# Side-chain swaps in a minibinder for nas-25

The target was the Peptidase M12A domain of zinc metalloproteinase nas-25 from Caenorhabditis elegans.

Target sequence: QVQRDLTYRWPNNTVPYYVGNVTSTIKKSVRLAIEELQAWTCIRFQNVNEKYSDGDSVRIVDLGSCSSPIGRQQIGTQDVSLTKNCWGMGTAIHELMHAIGIEHTQSRSDRNRYLDILAQNIDNRDLPNFELLSPRLWANLVPYDYGSVMHYSADSFSNKDDEQTMLPKDRSFIETMGSMIPNFYDFDQINQYYQCY

Starting minibinder: NLVLEILEFNLNQVEAAEKIKDIKTRDKQYADALKEIEDYANFEKVVLENKLKDPNLSPEARKEAEETLEVVKDVLKLVAKKKAELKIDIASR

Predicted complex (target, then binder):
């Protein structure tokens, strides 16, 4: 799902970025993630230096987490954090998709048509991670996709080993959730949002 | 070729995970690396198979797609073997 406020989109479909303090493995995974996104969409990432002053930019940096703000924050430099736990290209794509304005699939306002949330397996401190996003602020440009790189796995935030927190209403999708790579709908959502078509 | 470069990166991560000494961390990272290769290779297999159905594909593009698809299929066989070996290894403990 995407931010309805188009000021969160990056101008000219271009994300200025530079790579800060991360491992060489993360540097390579980010490069491959950018190339993959550029191969399937009209989004472009422009490598700049840290003194870039012509507008907003993204710094790729290890802040001890795998996280990103959603869309262009209009604060100058914003951080996409990647640490050793998110060494893969798919995790880099996930965080870069956040940076360009894409939010988690399981937070869609229509999520309860597709998932059962097993709250008994989720600690109270983690329940906010399952809150629905307002359809007034967030738009769904593609069908609900269990196989999205933006969809959490069936056991995300579980308080018990091997217990699920999310059960797909169509049981054939239980092993689909938690994809390590983007699929066609992930790219299609970006291409619709940035008017690549 | 970006597909081959991504496959090589992912295979290197499998090899790195094999060397992790903490068995719980090793099993997690090894399985995750195998899942990422498998997911990516399956995606590209579909893309390449559909590309090869295009009668207007140039001979050069067809050769490249066929060669890449062969590598993708070989990687999928290797991943399947490594997943089976991991399952046996875990069960033997």
């Amino acid at each position: 799902q995407v931010q309805r406020d188009l000021t969160y989109r990056w101008p000219n479909n271009t994300v200025p970025y530079y790579v800060g303090n991360v491992t060489s493995t993360i540097k390579k995974s980010v490069r491959l993630a950018i190339e993959e996104l550029q191969a399937w969409t009209c989004i472009r990432f422009q490598n700049v230096n840290e003194k870039y002053s012509d507008g907003d930019s993204v710094r790729i940096v290890d802040l001890g987490s795998c996280s990103s703000p959603i869309g262009r924050q209009q604060i100058g430099t914003q951080d996409v954090s990647l640490t050793k736990n998110c060494w893969g290209m798919g995790t880099a794509i996930h965080e870069l998709m956040h940076a360009i304005g894409i939010e988690h699939t399981q937070s869609r306002s229509d999520r309860n048509r597709y998932l059962d949330i097993l709250a008994q397996n989720i600690d109270n401190r983690d329940l906010p991670n399952f809150e629905l996003l307002s359809p007034r602020l967030w738009a769904n440009l593609v069908p609900y996709d269990y196989g999205s790189v933006m969809h959490y796995s069936a056991d995300s935030f579980s308080n018990k080993d091997d217990e699920q927190t999310m059960l797909p209403k169509d049981r054939s999708f239980i092993e689909t959730m938690g994809s390590m790579i983007p699929n066609f709908y992930d790219f299609d959502q970006i291409n619709q949002y940035y008017q690549c078509y | 070729n970006l597909v081959l470069e991504i496959l090589e990166f992912n295979l290197n991560q499998v090899e790195a995970a094999e060397k992790i000494k903490d068995i719980k961390t090793r099993d997690k990272q090894y399985a995750d690396a195998l899942k990422e290769i498998e997911d990516y290779a399956n995606f590209e297999k579909v893309v390449l198979e559909n590309k090869l159905k295009d009668p207007n594909l140039s001979p050069e593009a067809r050769k490249e797609a066929e060669e890449t698809l062969e590598v993708v299929k070989d990687v999928l066989k290797l991943v399947a073997k490594k997943k089976a070996e991991l399952k046996i290894d875990i069960a033997s403990r």

All structures and binding effects described here were inferred by computation, and none was measured.

## Helix 2 along the target's loops

The first variant was Ala33Tyr, at a helix 2 alanine that rested against target Trp87. The predicted effect was strongly negative. No reliable binding arrangement emerged, perhaps because a space suited to a methyl group could not hold an aromatic ring.

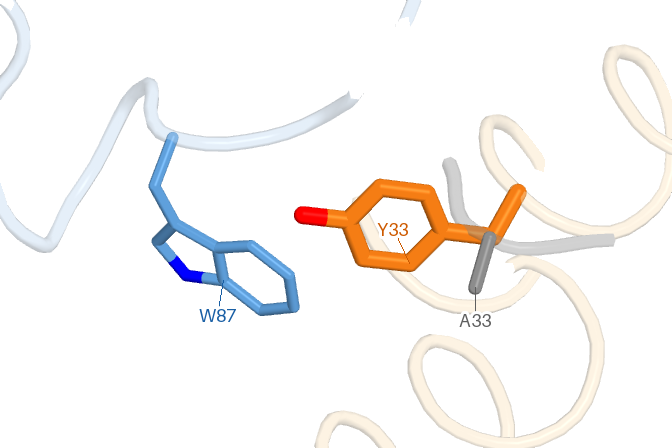
Ala33Tyr beside target Trp87, with the old side chain in gray, the new one in orange and target residues in blue. Throughout, dashed lines are the polar contacts of just the one model drawn; the text goes by what most predictions agree on, which may be fewer bonds.

Next came Asp39Gln + Glu44Gln + Pro59Glu. Binder Asp39 hydrogen-bonded to the target's Met180 backbone and touched its Ile181, Glu44 sat near the like charge of target Glu36, and Pro59 in helix 3 had no lasting target contact. The predicted effect was positive, and this became the working design. Gln39 kept the aspartate's contacts, Gln44 only grazed target Glu36, and Glu59 stayed off the interface, while binder Glu36 lost its packing against target Gly88. Relief of charge repulsion may have helped, but this variant could not separate the swaps.

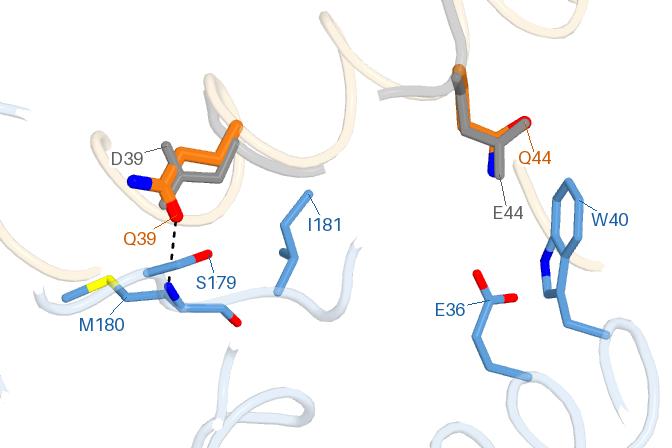
Asp39Gln + Glu44Gln with target Glu36, Trp40, Met180 and Ile181.

## Helix 1 against the target helix

Phe9Asn replaced a ring that lay across target Thr25, Lys28, Ser29 and Leu32. A large negative effect was predicted. The binder could not be placed with confidence, probably because a small polar amide could not cover that surface.

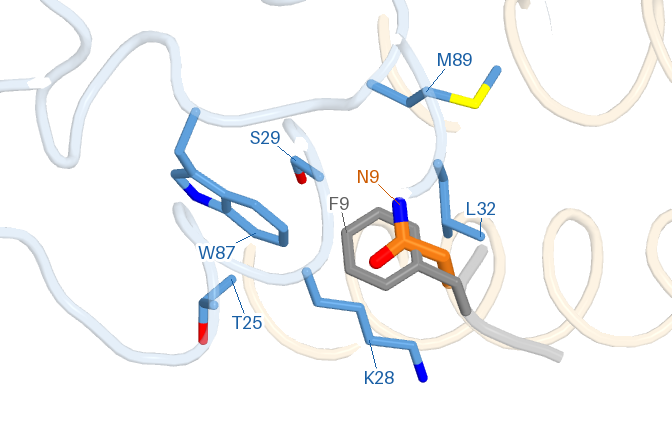
Phe9Asn among target Thr25, Lys28, Ser29 and Leu32.

Leu2Lys + Ile6Phe + Phe9Tyr changed the same ring along with Leu2, which touched target Glu35, and Ile6, which touched target Leu32 and Met89. Together they had a strongly negative predicted effect and left the binding position uncertain. Added charge, bulk or polarity could each have disturbed this nonpolar face.

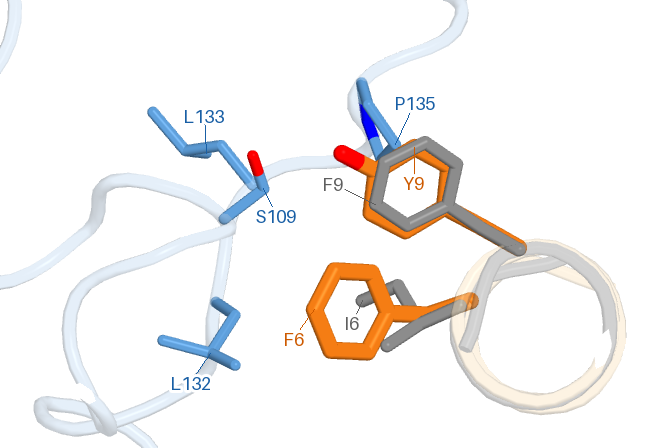
Ile6Phe + Phe9Tyr, with the old binder laid onto the new pose, near target Ser109, Leu132, Leu133 and Pro135.

Phe9Leu put a different hydrophobic side chain in place of the ring beside target Lys28 and Leu32. Its predicted effect was strongly negative, with no dependable complex. Hydrophobicity alone seemed insufficient, suggesting that phenylalanine's broad, flat shape mattered.

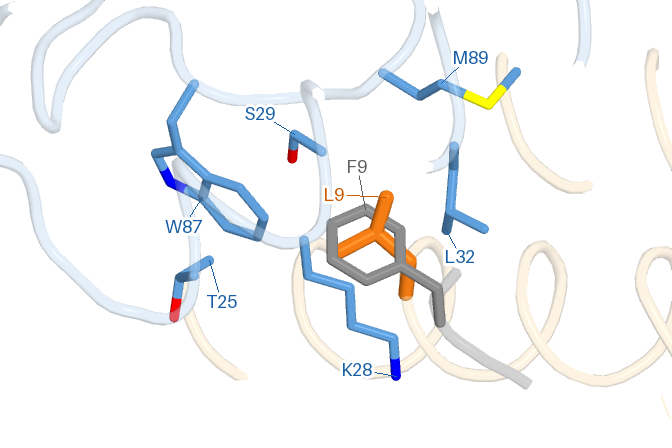
Phe9Leu facing target Thr25, Lys28, Ser29 and Leu32.

## Around target Trp87 and Met89

In Gln13His + Asp32Ile + Glu36Gln, the outgoing Gln13 touched target Trp87, and binder Asp32 and Glu36 leaned on target Met180. That glutamate also hydrogen-bonded to the backbone of target Met89 and Gly90. The predicted effect was negative.

The new side chains kept their packing partners, but the backbone bonds from binder positions 36 and 39 disappeared. Binder Lys28 gained a salt bridge to target Asp155, and Lys35 traded target Met180 for a bond to the Glu175 backbone. A carboxylate generally accepts backbone hydrogen bonds more strongly than an amide, making Glu36Gln a plausible cause, though it was not isolated.

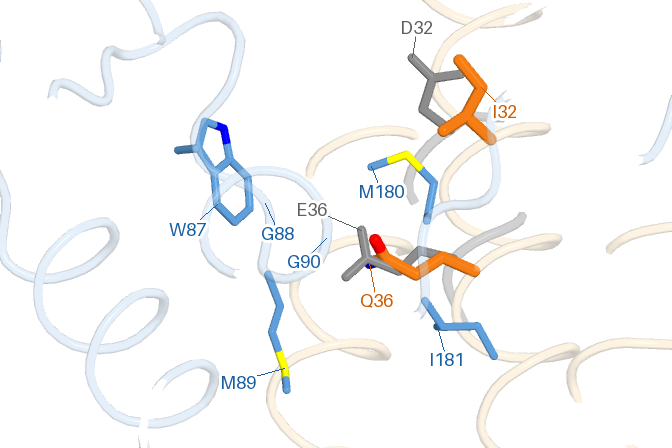
Asp32Ile + Glu36Gln with target Trp87, Met89, Gly90 and Met180.

Ile6Arg exchanged the isoleucine nestled against target Leu32 and Met89. The prediction showed a large negative effect and no settled binding position. Burying a long, charged side chain among nonpolar groups was probably too costly.

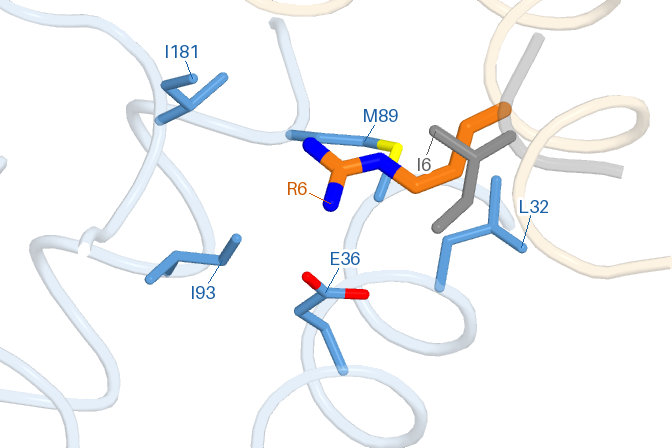
Ile6Arg near target Leu32, Glu36 and Met89.

## The target's Met180 loop

Lys35Val changed a helix 2 lysine lying against target Met180. The predicted effect was strongly negative. Valine made no persistent target contact, binder Asp32 left Met180, and binder Phe43 and Val47 came away from target Trp40. The short, branched side chain apparently could not reach the loop.

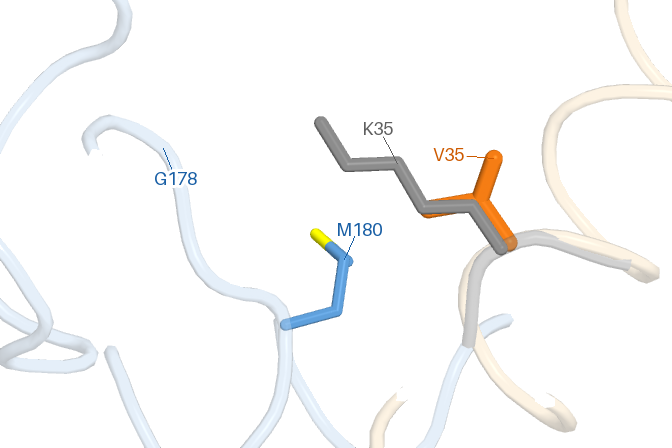
Lys35Val beside target Gly178 and Met180.

Gln39Ile replaced the glutamine that bonded to the target's Met180 backbone and touched its Ile181. This swap had a large negative predicted effect, and no trustworthy arrangement was found. Isoleucine's side chain cannot form hydrogen bonds, which likely cost the binder an anchor.

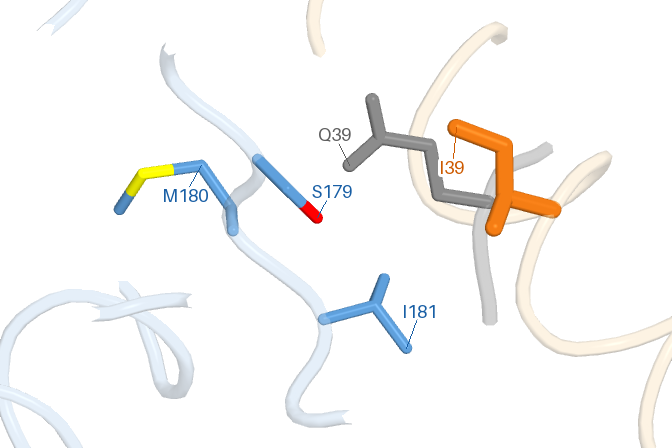
Gln39Ile with target Ser179, Met180 and Ile181.

Gln39Ser placed a small hydroxyl side chain at the same contact with target Met180 and Ile181. The effect was predicted to be strongly negative. Serine still touched Ile181 but made no backbone bond, and binder Asp32 and Lys35 lost Met180. Polarity without reach appeared inadequate.

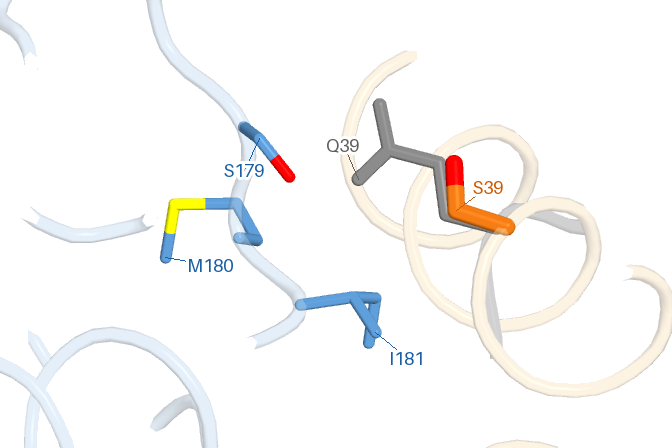
Gln39Ser alongside target Ser179, Met180 and Ile181.

Glu36Asn altered the binder glutamate that linked target Met180 with the backbone of Met89 and Gly90. A strongly negative effect was predicted. Asparagine kept the Met180 contact but lost those hydrogen bonds, and binder Gln39 lost its backbone bond too. Since glutamine had also missed them in the combined variant, charge probably mattered here, possibly along with length.

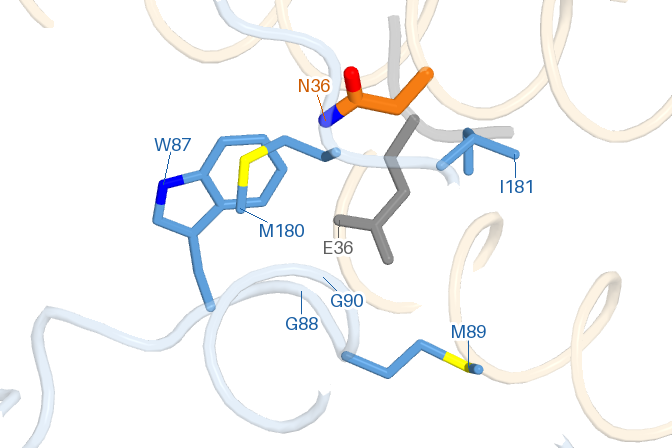
Glu36Asn among target Met89, Gly90 and Met180.

## The ends of the binder

Leu2Tyr swapped the leucine that met target Glu35 at the start of helix 1. The predicted effect was large and negative. The binder's placement became unreliable, so crowding by the larger ring remained only a guess.

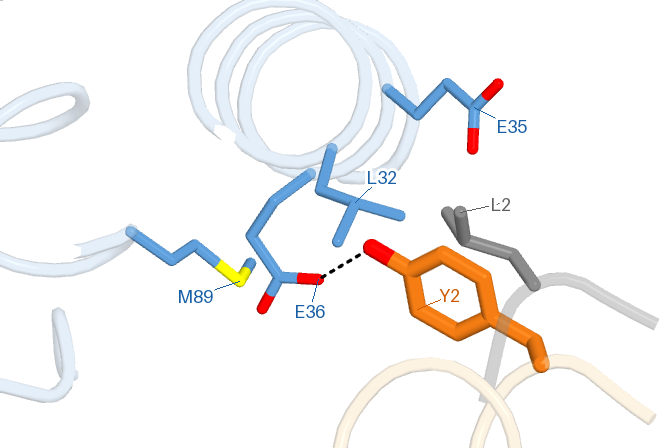
Leu2Tyr near target Leu32, Glu35 and Glu36.

Leu86Phe lay in helix 3, where leucine had no regular contact with the target. Its predicted effect was slightly positive, and it was carried into the working design. Phenylalanine made no such contact either, so the interface did not explain the gain.

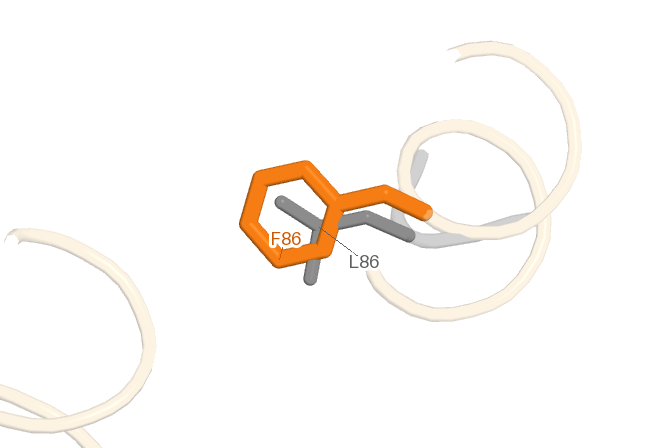
Leu86Phe, with no target residue close enough to draw.

## Polar contacts on helices 1 and 2

Gln39Asp restored the starting residue where glutamine engaged the target's Met180 backbone and Ile181. The predicted effect was strongly negative. Aspartate retained Ile181 but lacked the backbone bond, although it had made one in the starting design, and binder Asp32 lost Met180. This isolated the value of Gln39 in the working design, where its longer, neutral side chain may have formed the bond more readily.

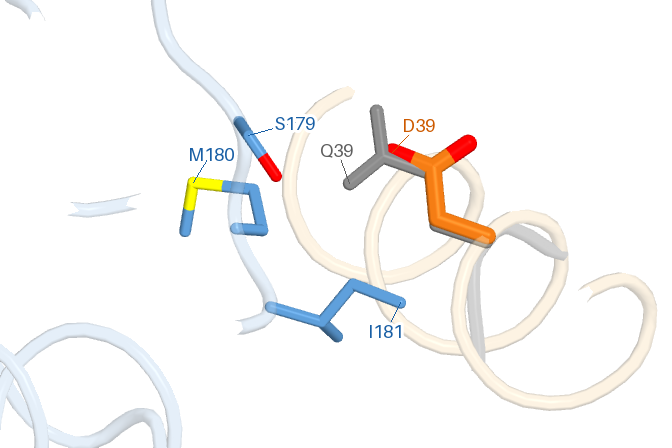
Gln39Asp next to target Ser179, Met180 and Ile181.

Asn12Glu changed a helix 1 asparagine with no stable partner on the target. The predicted effect was positive, and the swap joined the working design. Glu12 formed a salt bridge with target Lys28, which binder Phe9 also touched. The added length and negative charge probably secured the edge of that packed patch.

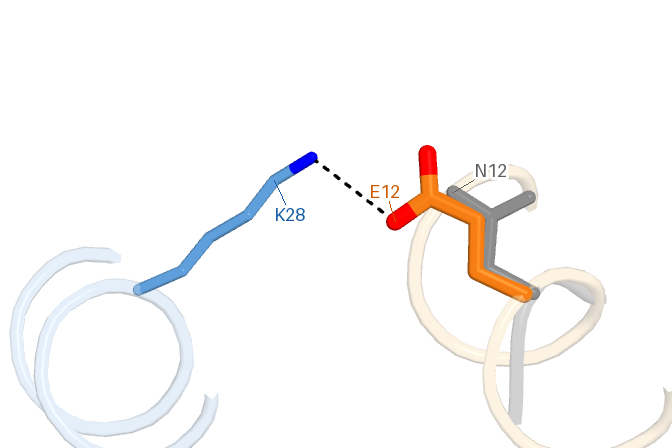
Asn12Glu with target Lys28.

## Beside target Gly178

Lys35His replaced a lysine that by now hydrogen-bonded to the target's Gly178 backbone as well as touching Met180. The outcome was a large negative predicted effect. Histidine held neither contact, and binder Glu36 lost both target Met180 and its bond to Gly90. A short, rigid ring seemed a poor substitute for a flexible chain.

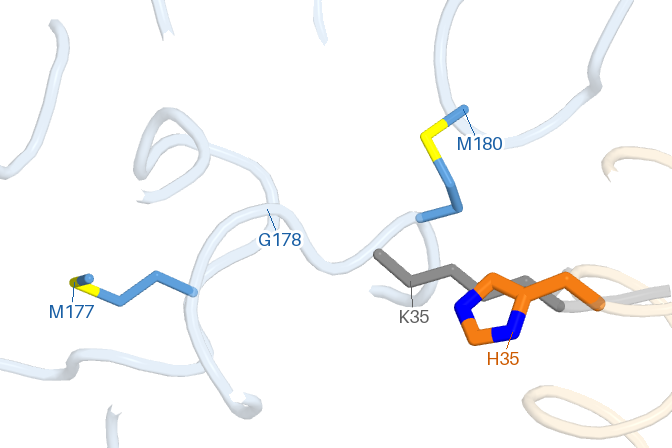
Lys35His near target Met177, Gly178 and Met180.

Lys35Met put a long, uncharged chain where lysine met target Gly178 and Met180. Its predicted effect was negative, though less so than with valine or histidine. Methionine preserved the Met180 packing but not the Gly178 bond, suggesting that both lysine's hydrocarbon stem and its amino tip contributed.

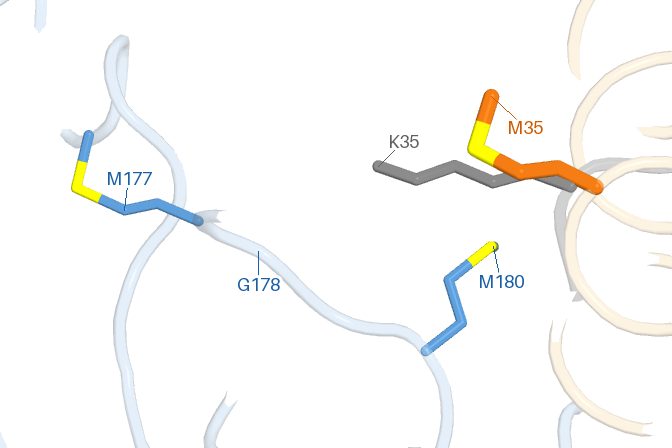
Lys35Met beside target Met177, Gly178 and Met180.

## Helix 3 and the Trp87 contact

Ala80Asp added a charge at a helix 3 position with no sustained target contact. The predicted effect was about neutral, and the working design kept alanine. Aspartate also stayed off the interface, probably explaining the lack of change.

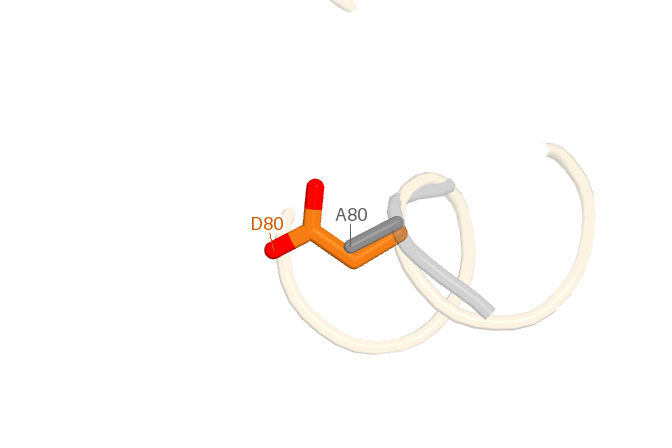
Ala80Asp, with no target residue within drawing distance.

Ala33Ile enlarged the alanine that sat against target Trp87. The predicted effect was strongly negative. Isoleucine had no consistent target contact, and binder Ala17 met Trp87 instead. Binder Ile6 lost target Leu32, and Lys35 lost its bond to target Gly178. As with tyrosine, extra bulk probably shifted the binder out of its close fit.

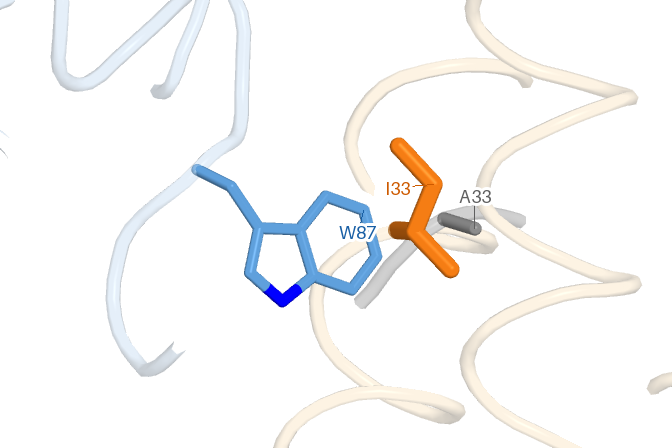
Ala33Ile next to target Trp87.

## The interface as a whole

The best design carried Asn12Glu + Asp39Gln + Glu44Gln + Pro59Glu + Leu86Phe. Relative to the start, the predicted effect was strongly positive, and the interface was modelled with confidence.

Final sequence: NLVLEILEFNLEQVEAAEKIKDIKTRDKQYADALKEIEQYANFQKVVLENKLKDPNLSEEARKEAEETLEVVKDVLKLVAKKKAEFKIDIASR

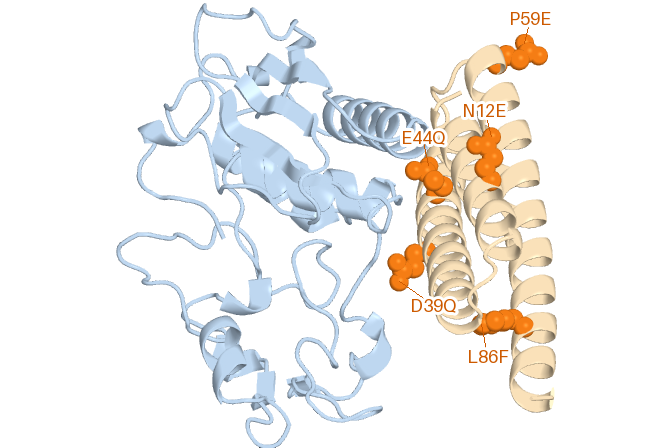
The final complex, with the target in pale blue, the binder in pale orange and side chains that differ from the start as orange spheres.

On binder helix 1, the predictions favored a closely fitted nonpolar face: Leu2 against target Glu35, Ile6 against Leu32 and Met89, and the flat ring of Phe9 across Thr25, Lys28, Ser29 and Leu32. Beside it, they favored a glutamate at position 12 to pair with target Lys28.

On helix 2, they favored a small residue at position 33 against target Trp87, and long polar side chains that reached the target's backbone: Lys35 to Gly178, Glu36 to Met89 and Gly90, and Gln39 to Met180. Binder Tyr40, Phe43 and Val47 covered target Met89, Ile181 and Trp40 but were never varied. A neutral residue at position 44, near target Glu36, was plausible but never tested alone.

The predictions argued against bulk at binder positions 2 and 33, arginine at 6, loss of the ring at 9, and any swap at 35, 36 or 39 that gave up a hydrogen bond to the target's backbone.